**What part of the target does the binder cover?**

It covers a mostly helical face of RecX, a regulatory protein from Ectothiorhodospiraceae; RecX proteins are best known for regulating the recombinase RecA. Arginines crowd this face, with a lysine, several tyrosines and phenylalanines, and a few acidic residues among them. The binder is an 85-residue minibinder that meets it mainly with its first and third helices. Nothing here was measured in a laboratory: the structures and the binding outcomes alike are computational predictions.

Target sequence: MRRNRRRPEDPAEPGDPYADGVRLLARREHSRSELRRKLAHKGHEPEALDEALDRLAAQRYQSDARFVETFVRHRVQQGYGPVRIAAELRERGIGESESEAGIAAAGADWQQLAEEALHRRFGDLPPEDAREWAKRARFLQYRGFSADLVRRALKR

Starting binder sequence: EEELEELEEEVEFLEEDLKEKEKSLLTGGAKKYSPAQKKRLKEIAKRFKELKKKAGKNPKALKEAIKEFKNSLKAFDDYDYDYDQ

Structure prediction before any mutation:
């Protein structure tokens, strides 16, 4: 039996933003801000959008706290440092206090993570000169490690 | 100019981030992308390469290429969750 990926010929109608939100959240956690943006992109009206978001949060389908925990965990696994993670959380509507708490709660060994990021990019050999040292420092800063972490990671 | 050197270095770091995403596609790392996501990532990579080549050593053009690339990667992350598109 052959099937297209798309559903049978149903007419396109404005969807229920609550149902759309449930579908999106079933795939992964979203911040309220991120979910709002996606639902707006699907063409939902602002008032219906806000009502749906309130319902999703009230029923605990949507949680900024769970989003932060999951987001931080994944960014740590990708080798990003706390400065960049905080900036990315802010872009997704997470306040500074909640961002700091979520990052601290991850319990990451930031020194070890910075050293691992260096190894993945530059290998085991020490920098040949001050210019390469500075480039490696800028790379770690790009990855979001603080100046103190960068200096400690490159001491070796 | 110092600005050009900083922009070229940012391009290098961004290309490394792209390689990390592409490596994940090839090796089946922790995150699996759908066929549509893999195609989109390749399109983003090709577009950035074209814009970088067109920009050459022009700092203004290179800034615009970097901005477009960053916006495309942000949209790519959001696209991961839309099946109906």
């Amino acid at each position: 039996m052959r099937r297209n990926r798309r559903r049978p010929e149903d007419p396109a109608e404005p969807g229920d933003p609550y149902a759309d939100g449930v579908r999106l959240l079933a795939r992964r956690e979203h911040s309220r801000s991120e979910l709002r943006r996606k639902l707006a992109h699907k063409g939902h009206e602002p008032e219906a959008l806000d009502e749906a978001l309130d319902r999703l949060a009230a029923q605990r389908y949507q949680s900024d706290a769970r989003f932060v925990e999951t987001f931080v965990r994944h960014r740590v696994q990708q080798g990003y440092g706390p400065v960049r993670i905080a900036a990315e959380l802010r872009e997704r509507g997470i306040g500074e206090s909640e961002s700091e708490a979520g990052i601290a709660a991850a319990g990451a060994d930031w020194q070890q993570l910075a050293e691992e990021a260096l190894h993945r990019r530059f290998g085991d050999l020490p920098p040949e000169d001050a210019r390469e040292w500075a480039k490696r420092a800028r790379f770690l800063q790009y990855r979001g490690f603080s100046a103190d972490l960068v200096r400690r990671a490159l001491k070796r | 100019e110092e600005e050009l050197e900083e922009l070229e270095e940012e391009v290098e770091f961004l290309e490394e981030d792209l390689k990390e995403k592409e490596k994940s596609l090839l090796t089946g790392g922790a995150k699996k992308y759908s066929p549509a996501q893999k195609k989109r990532l390749k399109e983003i990579a090709k577009r950035f390469k074209e814009l970088k080549k067109k920009a050459g050593k022009n700092p203004k053009a290179l800034k615009e290429a970097i901005k477009e690339f960053k916006n495309s990667l942000k949209a790519f992350d959001d696209y991961d969750y839309d099946y109906d598109q």

**What does the starting binder do there?**

In the modelled complex, its first helix is a row of acids facing bases. Binder E9 pairs with target R138, E12 with R121 and K135, and E16 with R121. Binder D17 pairs with R84 and R143 and hydrogen-bonds to Y80 and Y142, while F13 packs on R138, F139 and Y142. The third helix holds on more loosely, through D78 and Y83. This design is the first template; a variant replaces it only when predicted to bind better.

**D17R with D82Q**

If D17R and D82Q were made together, would binding to the target suffer?

Prediction: Yes, binding would suffer badly. On the first helix, D17 gives the template its contacts with target Y80, R84, Y142 and R143. D82, on the third helix, has no steady contact to lose. The model finds no reliable pose for the variant, so its new contacts can't be read. Arginine probably suits position 17 poorly because it brings positive charge towards R84 and R143. The template stays.

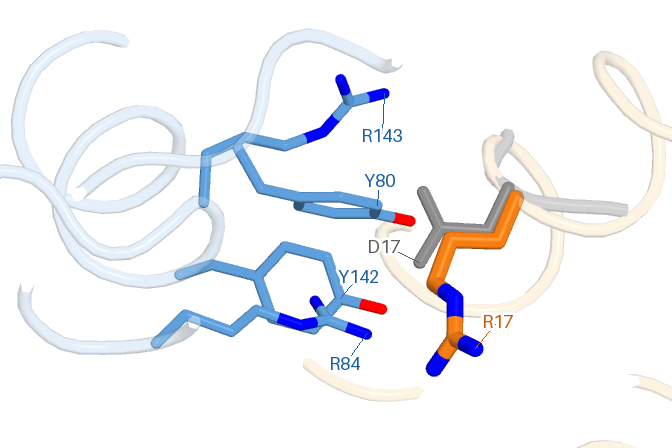
D17R, with the old side chain in gray, the new one in orange and target residues Y80, R84, Y142 and R143 in blue. The close-ups each come from a single predicted structure, whose polar contacts are dashed; the text goes by what most predictions agree on, which may be fewer bonds.

**D77R**

If D77R were the only difference from the template, would binding remain the same?

Prediction: No, it would decrease. D77, on the third helix, only grazes target R75 and R92. In the variant, R77 lies near R37 and R92, so like charges probably repel. The pose also shifts: binder E6 gains packing and a salt bridge with R138, but the backbone of D78 loses its hydrogen bond to K38. The template stays.

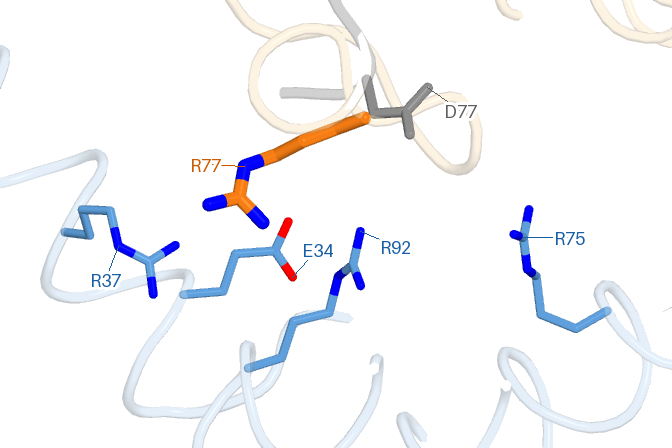
D77R beside target residues E34, R37, R75 and R92.

**F13L with D77N**

Were the binder to carry F13L and D77N, how would it fare against the target relative to the template?

Prediction: Likely far worse. F13, on the first helix, packs on target R138, F139 and Y142, while D77 makes only slight contact. The variant has no dependable modelled pose. Leucine is greasy but lacks the aromatic ring that F13 offers F139 and Y142, which may matter, though the two edits can't be separated. The template stays.

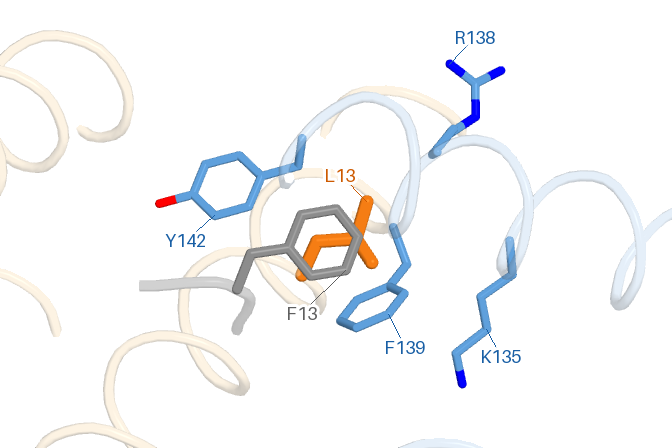
F13L beside target residues K135, R138, F139 and Y142.

**E16D with D17N**

Tell me if E16D and D17N together compromise binding.

Prediction: Yes, binding is strongly compromised. These neighbours on the first helix both face bases: E16 packs on and pairs with target R121, and D17 pairs with R84 and R143. E16D keeps its charge on a shorter side chain, whereas D17N gives its charge up. That lost charge is a plausible cause, but the pose is too uncertain to show what replaces the old contacts. The template stays.

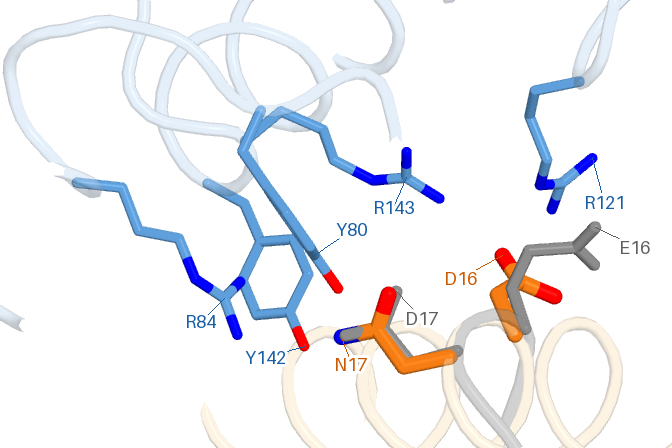
E16D and D17N beside target residues Y80, R84, R121, Y142 and R143.

**F13K, D17Y and Y83E**

How do F13K, D17Y and Y83E look for binding as a set?

Prediction: Poor; binding deteriorates. F13 gives the template its packing on R138, F139 and Y142, D17 its salt bridges and hydrogen bonds, and Y83, on the third helix, its packing on target R27. No trustworthy pose emerges for the variant. K13 would put a positive charge where the template's ring lies against R138, a likely handicap, but no single edit can be blamed. The template stays.

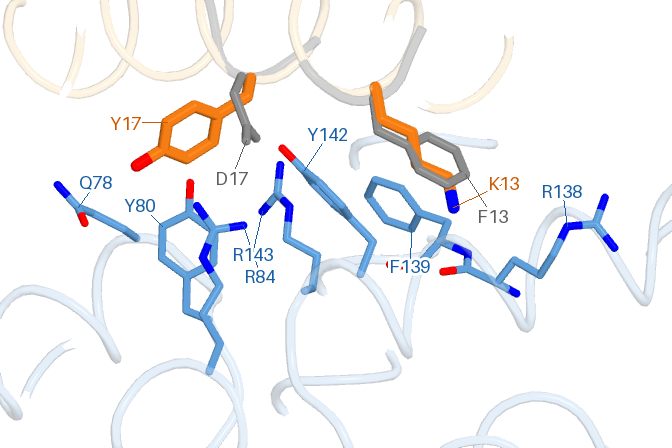
F13K and D17Y beside target residues Q78, Y80, R84, R138, F139, Y142 and R143.

**F13Y with D82P**

If F13Y and D82P were made, would binding to the target suffer?

Prediction: Yes, binding would suffer. Y13 keeps an aromatic ring and adds a hydroxyl where F13 packs on target R138, F139 and Y142. D82 has no steady contact, but proline fits poorly within a helix, so D82P could be as much to blame as F13Y. With no reliable pose, the question stays open, and so does the template's place: it is unchanged.

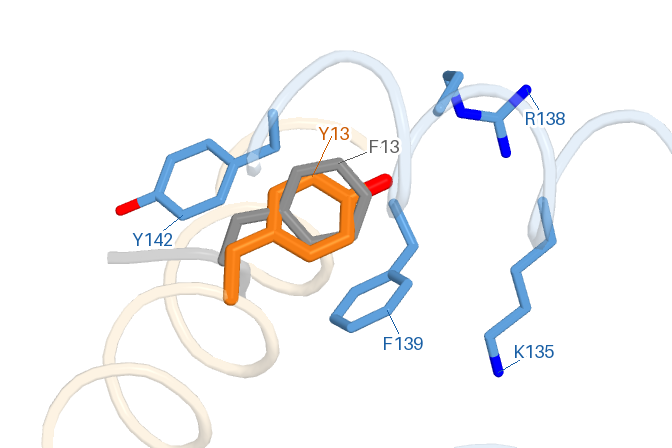
F13Y beside target residues K135, R138, F139 and Y142.

**Y81F**

If Y81F were the only difference from the template, would binding remain the same?

Prediction: No, it would increase. Y81, on the third helix, hardly meets the target, brushing R27. After a shift in pose, F81 packs on R28, F67, T70, F71 and H74, and its backbone hydrogen-bonds to H74. A ring without a hydroxyl probably suits the company of F67 and F71. Elsewhere F13 reaches K135, E20 pairs with R143 and K21 hydrogen-bonds to Q78, while D17 gives up Y80 and R84. Y81F is carried forward.

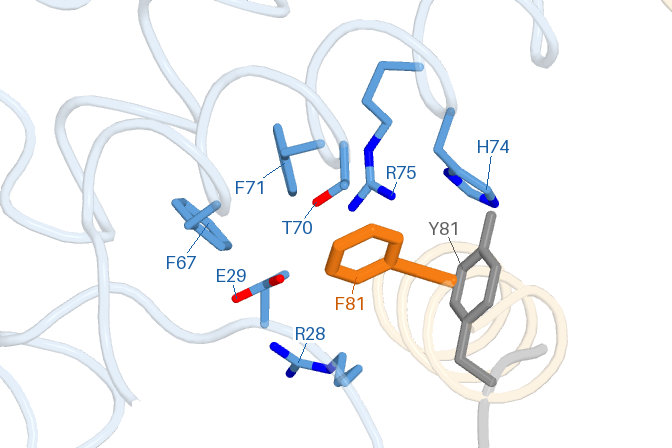
Y81F beside target residues R28, E29, F67, T70, F71, H74 and R75.

**E12Q, D17F and F81Y**

Were the binder to carry E12Q, D17F and F81Y, how would it fare against the target relative to the template?

Prediction: Likely far worse. E12 pairs with target R121 and K135; Q12 holds nothing steadily. F17 packs on Y80 and R143 but loses the salt bridge to R143 and the hydrogen bond to Y142. Y81 keeps much of F81's packing and hydrogen-bonds to T70. Losing two negative charges opposite bases is the likelier problem, though the edits come as a set. The template keeps E12, D17 and F81.

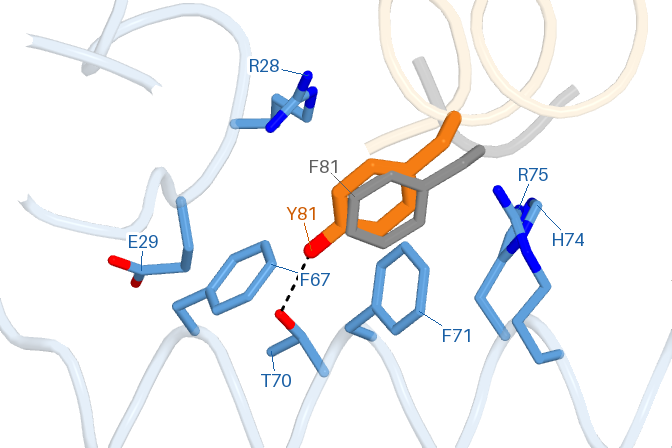
F81Y beside target residues R28, E29, F67, T70, F71, H74 and R75.

**D17E with K21M**

Tell me if D17E and K21M together compromise binding.

Prediction: Yes, binding is strongly compromised. E17 keeps the charge but is longer, and it trades Y142 and R143 for a hydrogen bond to Y80. K21, also on the first helix, hydrogen-bonds to Q78 and Y80; M21 can't, and makes no steady contact. The pose shifts, and E20 loses R120 and R143. Charge alone seems not to be enough at position 17, but K21M clouds the test. The template stays.

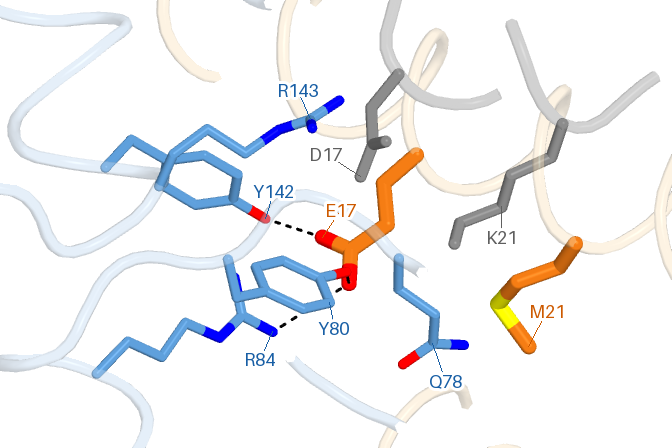
D17E and K21M beside target residues Q78, Y80, R84, Y142 and R143.

**E9D with E16F**

How do E9D and E16F look for binding?

Prediction: Promising: binding improves. Both sit on the first helix. E9 pairs with target R138; D9 pairs with both K135 and R138 and packs on K135. E16 packs only on R121, while F16 spreads over R120, R121 and F139. The added aromatic packing probably helps, but the two edits share the gain. E20 loses R143 along the way. Both edits are carried forward.

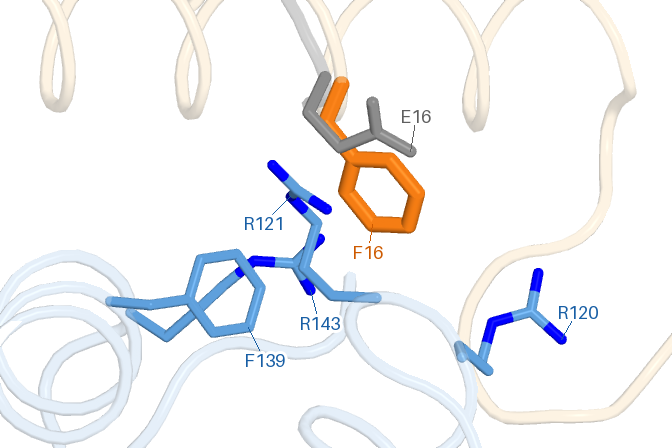
E16F beside target residues R120, R121, F139 and R143.

**D17Q, K21T and D77L**

If D17Q, K21T and D77L were made, would binding to the target suffer?

Prediction: Yes, binding would suffer badly. In the current template D17 pairs with R143, K21 hydrogen-bonds to Q78 and Y80, and D77 now pairs with R84 and hydrogen-bonds to Y80. The variant removes two negative charges facing arginines, a likely cost. Its pose is unreliable, and the share of each edit is unknown. The template stays.

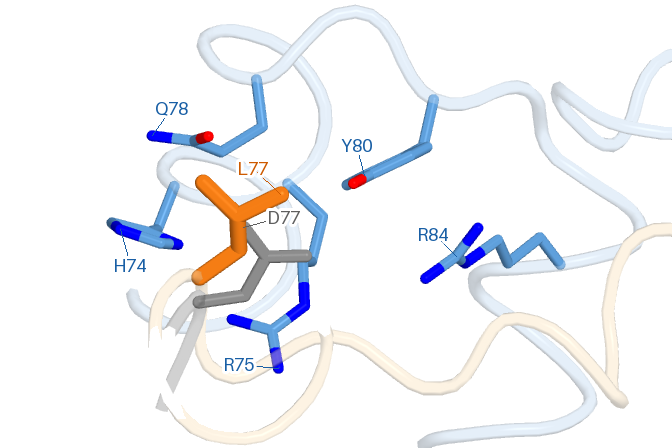
D77L beside target residues H74, R75, Q78, Y80 and R84.

**D78N**

If D78N were the only difference from the template, would binding remain the same?

Prediction: No, it would decrease. D78, on the third helix, forms salt bridges with target R75 and R92. N78 hydrogen-bonds to R92, and its backbone to R28, but it has no charge to pair with arginine, which may weaken the hold in this setting. The pose shifts too, and K21 loses Q78 and Y80. The template keeps D78.

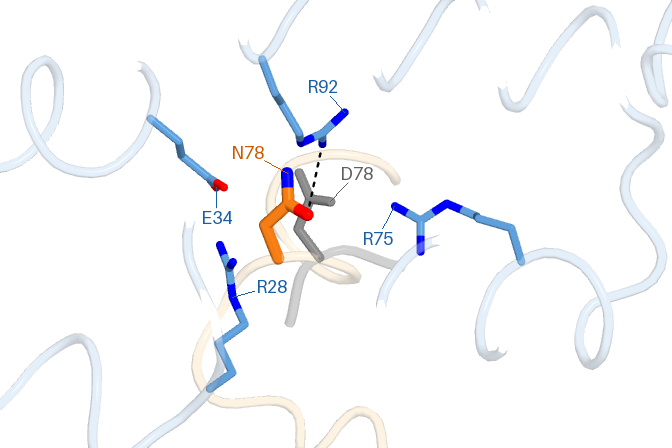
D78N beside target residues R28, E34, R75 and R92.

**L14I**

Were the binder to carry L14I, how would it fare against the target relative to the template?

Prediction: Likely worse. Position 14, on the first helix, packs on target Y142 with either side chain, so its own contact doesn't explain the result. The losses lie elsewhere in a shifted pose: D9 no longer pairs with K135, and K21 drops its hydrogen bonds to Q78 and Y80. D80 gains a salt bridge with R28 but comes near the like-charged E34. The template keeps L14.

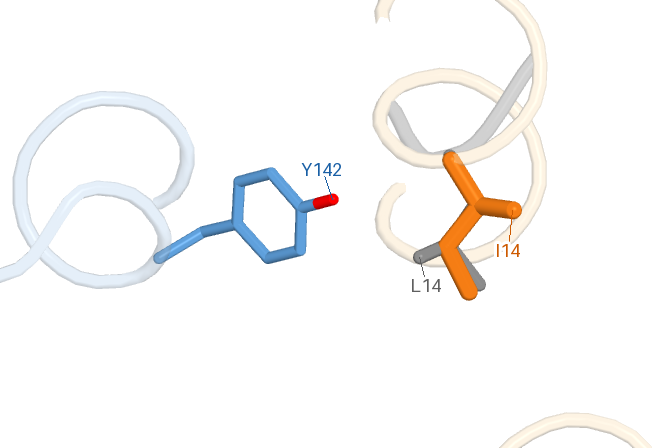
L14I beside target residue Y142.

**F16L**

Tell me if F16L compromises binding.

Prediction: Yes, binding is compromised. F16 packs on target R120, R121 and F139; L16 reaches only R121. The smaller side chain, without a ring, probably covers this patch less well. The pose shifts, bringing E5 to R138 and D17 to Y80, but K21 loses both its hydrogen bonds. The template keeps F16.

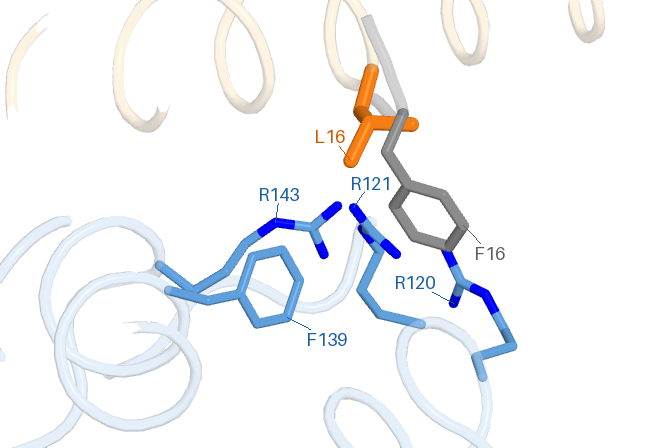
F16L beside target residues R120, R121, F139 and R143.

**D17F with L25W**

How do D17F and L25W look for binding?

Prediction: Poor; binding deteriorates sharply. D17 pairs with target R143 and hydrogen-bonds to Y142. L25, further along the first helix, touches R120 through a backbone hydrogen bond. F17 can't form a salt bridge, a likely weakness, but W25 is untested alone and the variant's pose can't be trusted. The template stays.

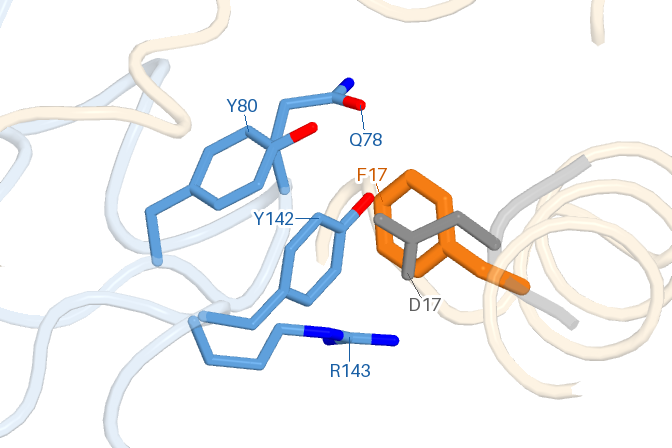
D17F beside target residues Q78, Y80, Y142 and R143.

**A65M, D78N and D80A**

If A65M, D78N and D80A were made, would binding to the target suffer?

Prediction: No, binding would actually improve. All three sit on the third helix. Position 65 has no steady contact before or after. N78 exchanges D78's salt bridges for hydrogen bonds to the same R75 and R92. A80 gives up D80's hydrogen bonds to H74 and Q78, while D82 gains packing and a backbone hydrogen bond at R28. These contacts don't clearly explain the gain, especially as D78N alone is predicted to hurt. All three edits are carried forward.

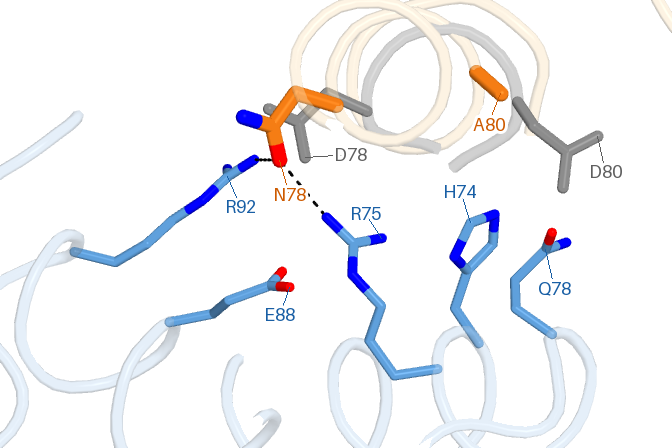
D78N and D80A beside target residues H74, R75, Q78, E88 and R92.

**E6D, D9E and A80K**

If E6D, D9E and A80K were the only differences from the template, would binding remain the same?

Prediction: No, it would decrease greatly. E6, on the first helix, packs on and pairs with target R138; the shorter D6 makes no steady contact. E9 keeps R138 but loses its salt bridge with K135. K80 scarcely meets H74 and Q78, and D82 loses R28 and R92. Acid length may matter at positions 6 and 9, but the edits aren't separated. The template stays.

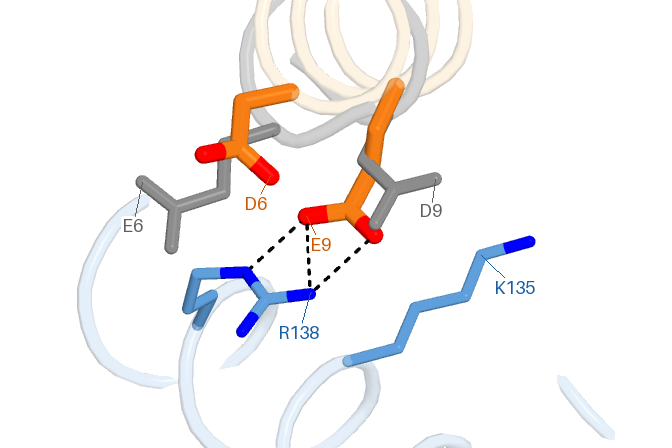
E6D and D9E beside target residues K135 and R138.

**Which design is best overall?**

It is the template that came out of A65M, D78N and D80A, which also carries Y81F, E9D and E16F. It is predicted to bind far better than the starting design.

Final binder sequence: EEELEELEDEVEFLEFDLKEKEKSLLTGGAKKYSPAQKKRLKEIAKRFKELKKKAGKNPKALKEMIKEFKNSLKAFDNYAFDYDQ

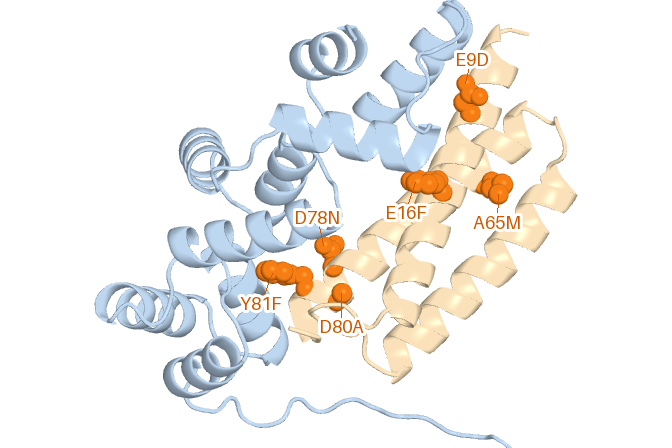
The whole final complex, with the target in pale blue, the binder in pale orange and the side chains that differ from the start as orange spheres.

**What does this target want from a binder?**

The predictions favor a first helix lined with acids: E6, D9 and E12 facing target R138, K135 and R121, then D17 at Y142 and R143, and E20 at R120. D17 looks the most demanding. Arginine, asparagine, tyrosine, phenylalanine, glutamate and glutamine all lose there, though always alongside other edits.

Between the acids, they favor rings at F13 and F16 and a leucine at L14. F16L and L14I lose on their own; the F13 replacements lose only in company. K21 earns its place through polar contact with Y80, but it too is never tested alone.

On the third helix, phenylalanine at 81 is the clearest lesson, since Y81F gains by itself among F67, T70, F71 and H74. An acid suits D77, where arginine alone loses. Position 78 depends on its surroundings: asparagine hurts alone yet belongs to a winning set.

What should be avoided? Mainly positive charge facing the arginines, the loss of acids that pair with them, and acids crowding target E34.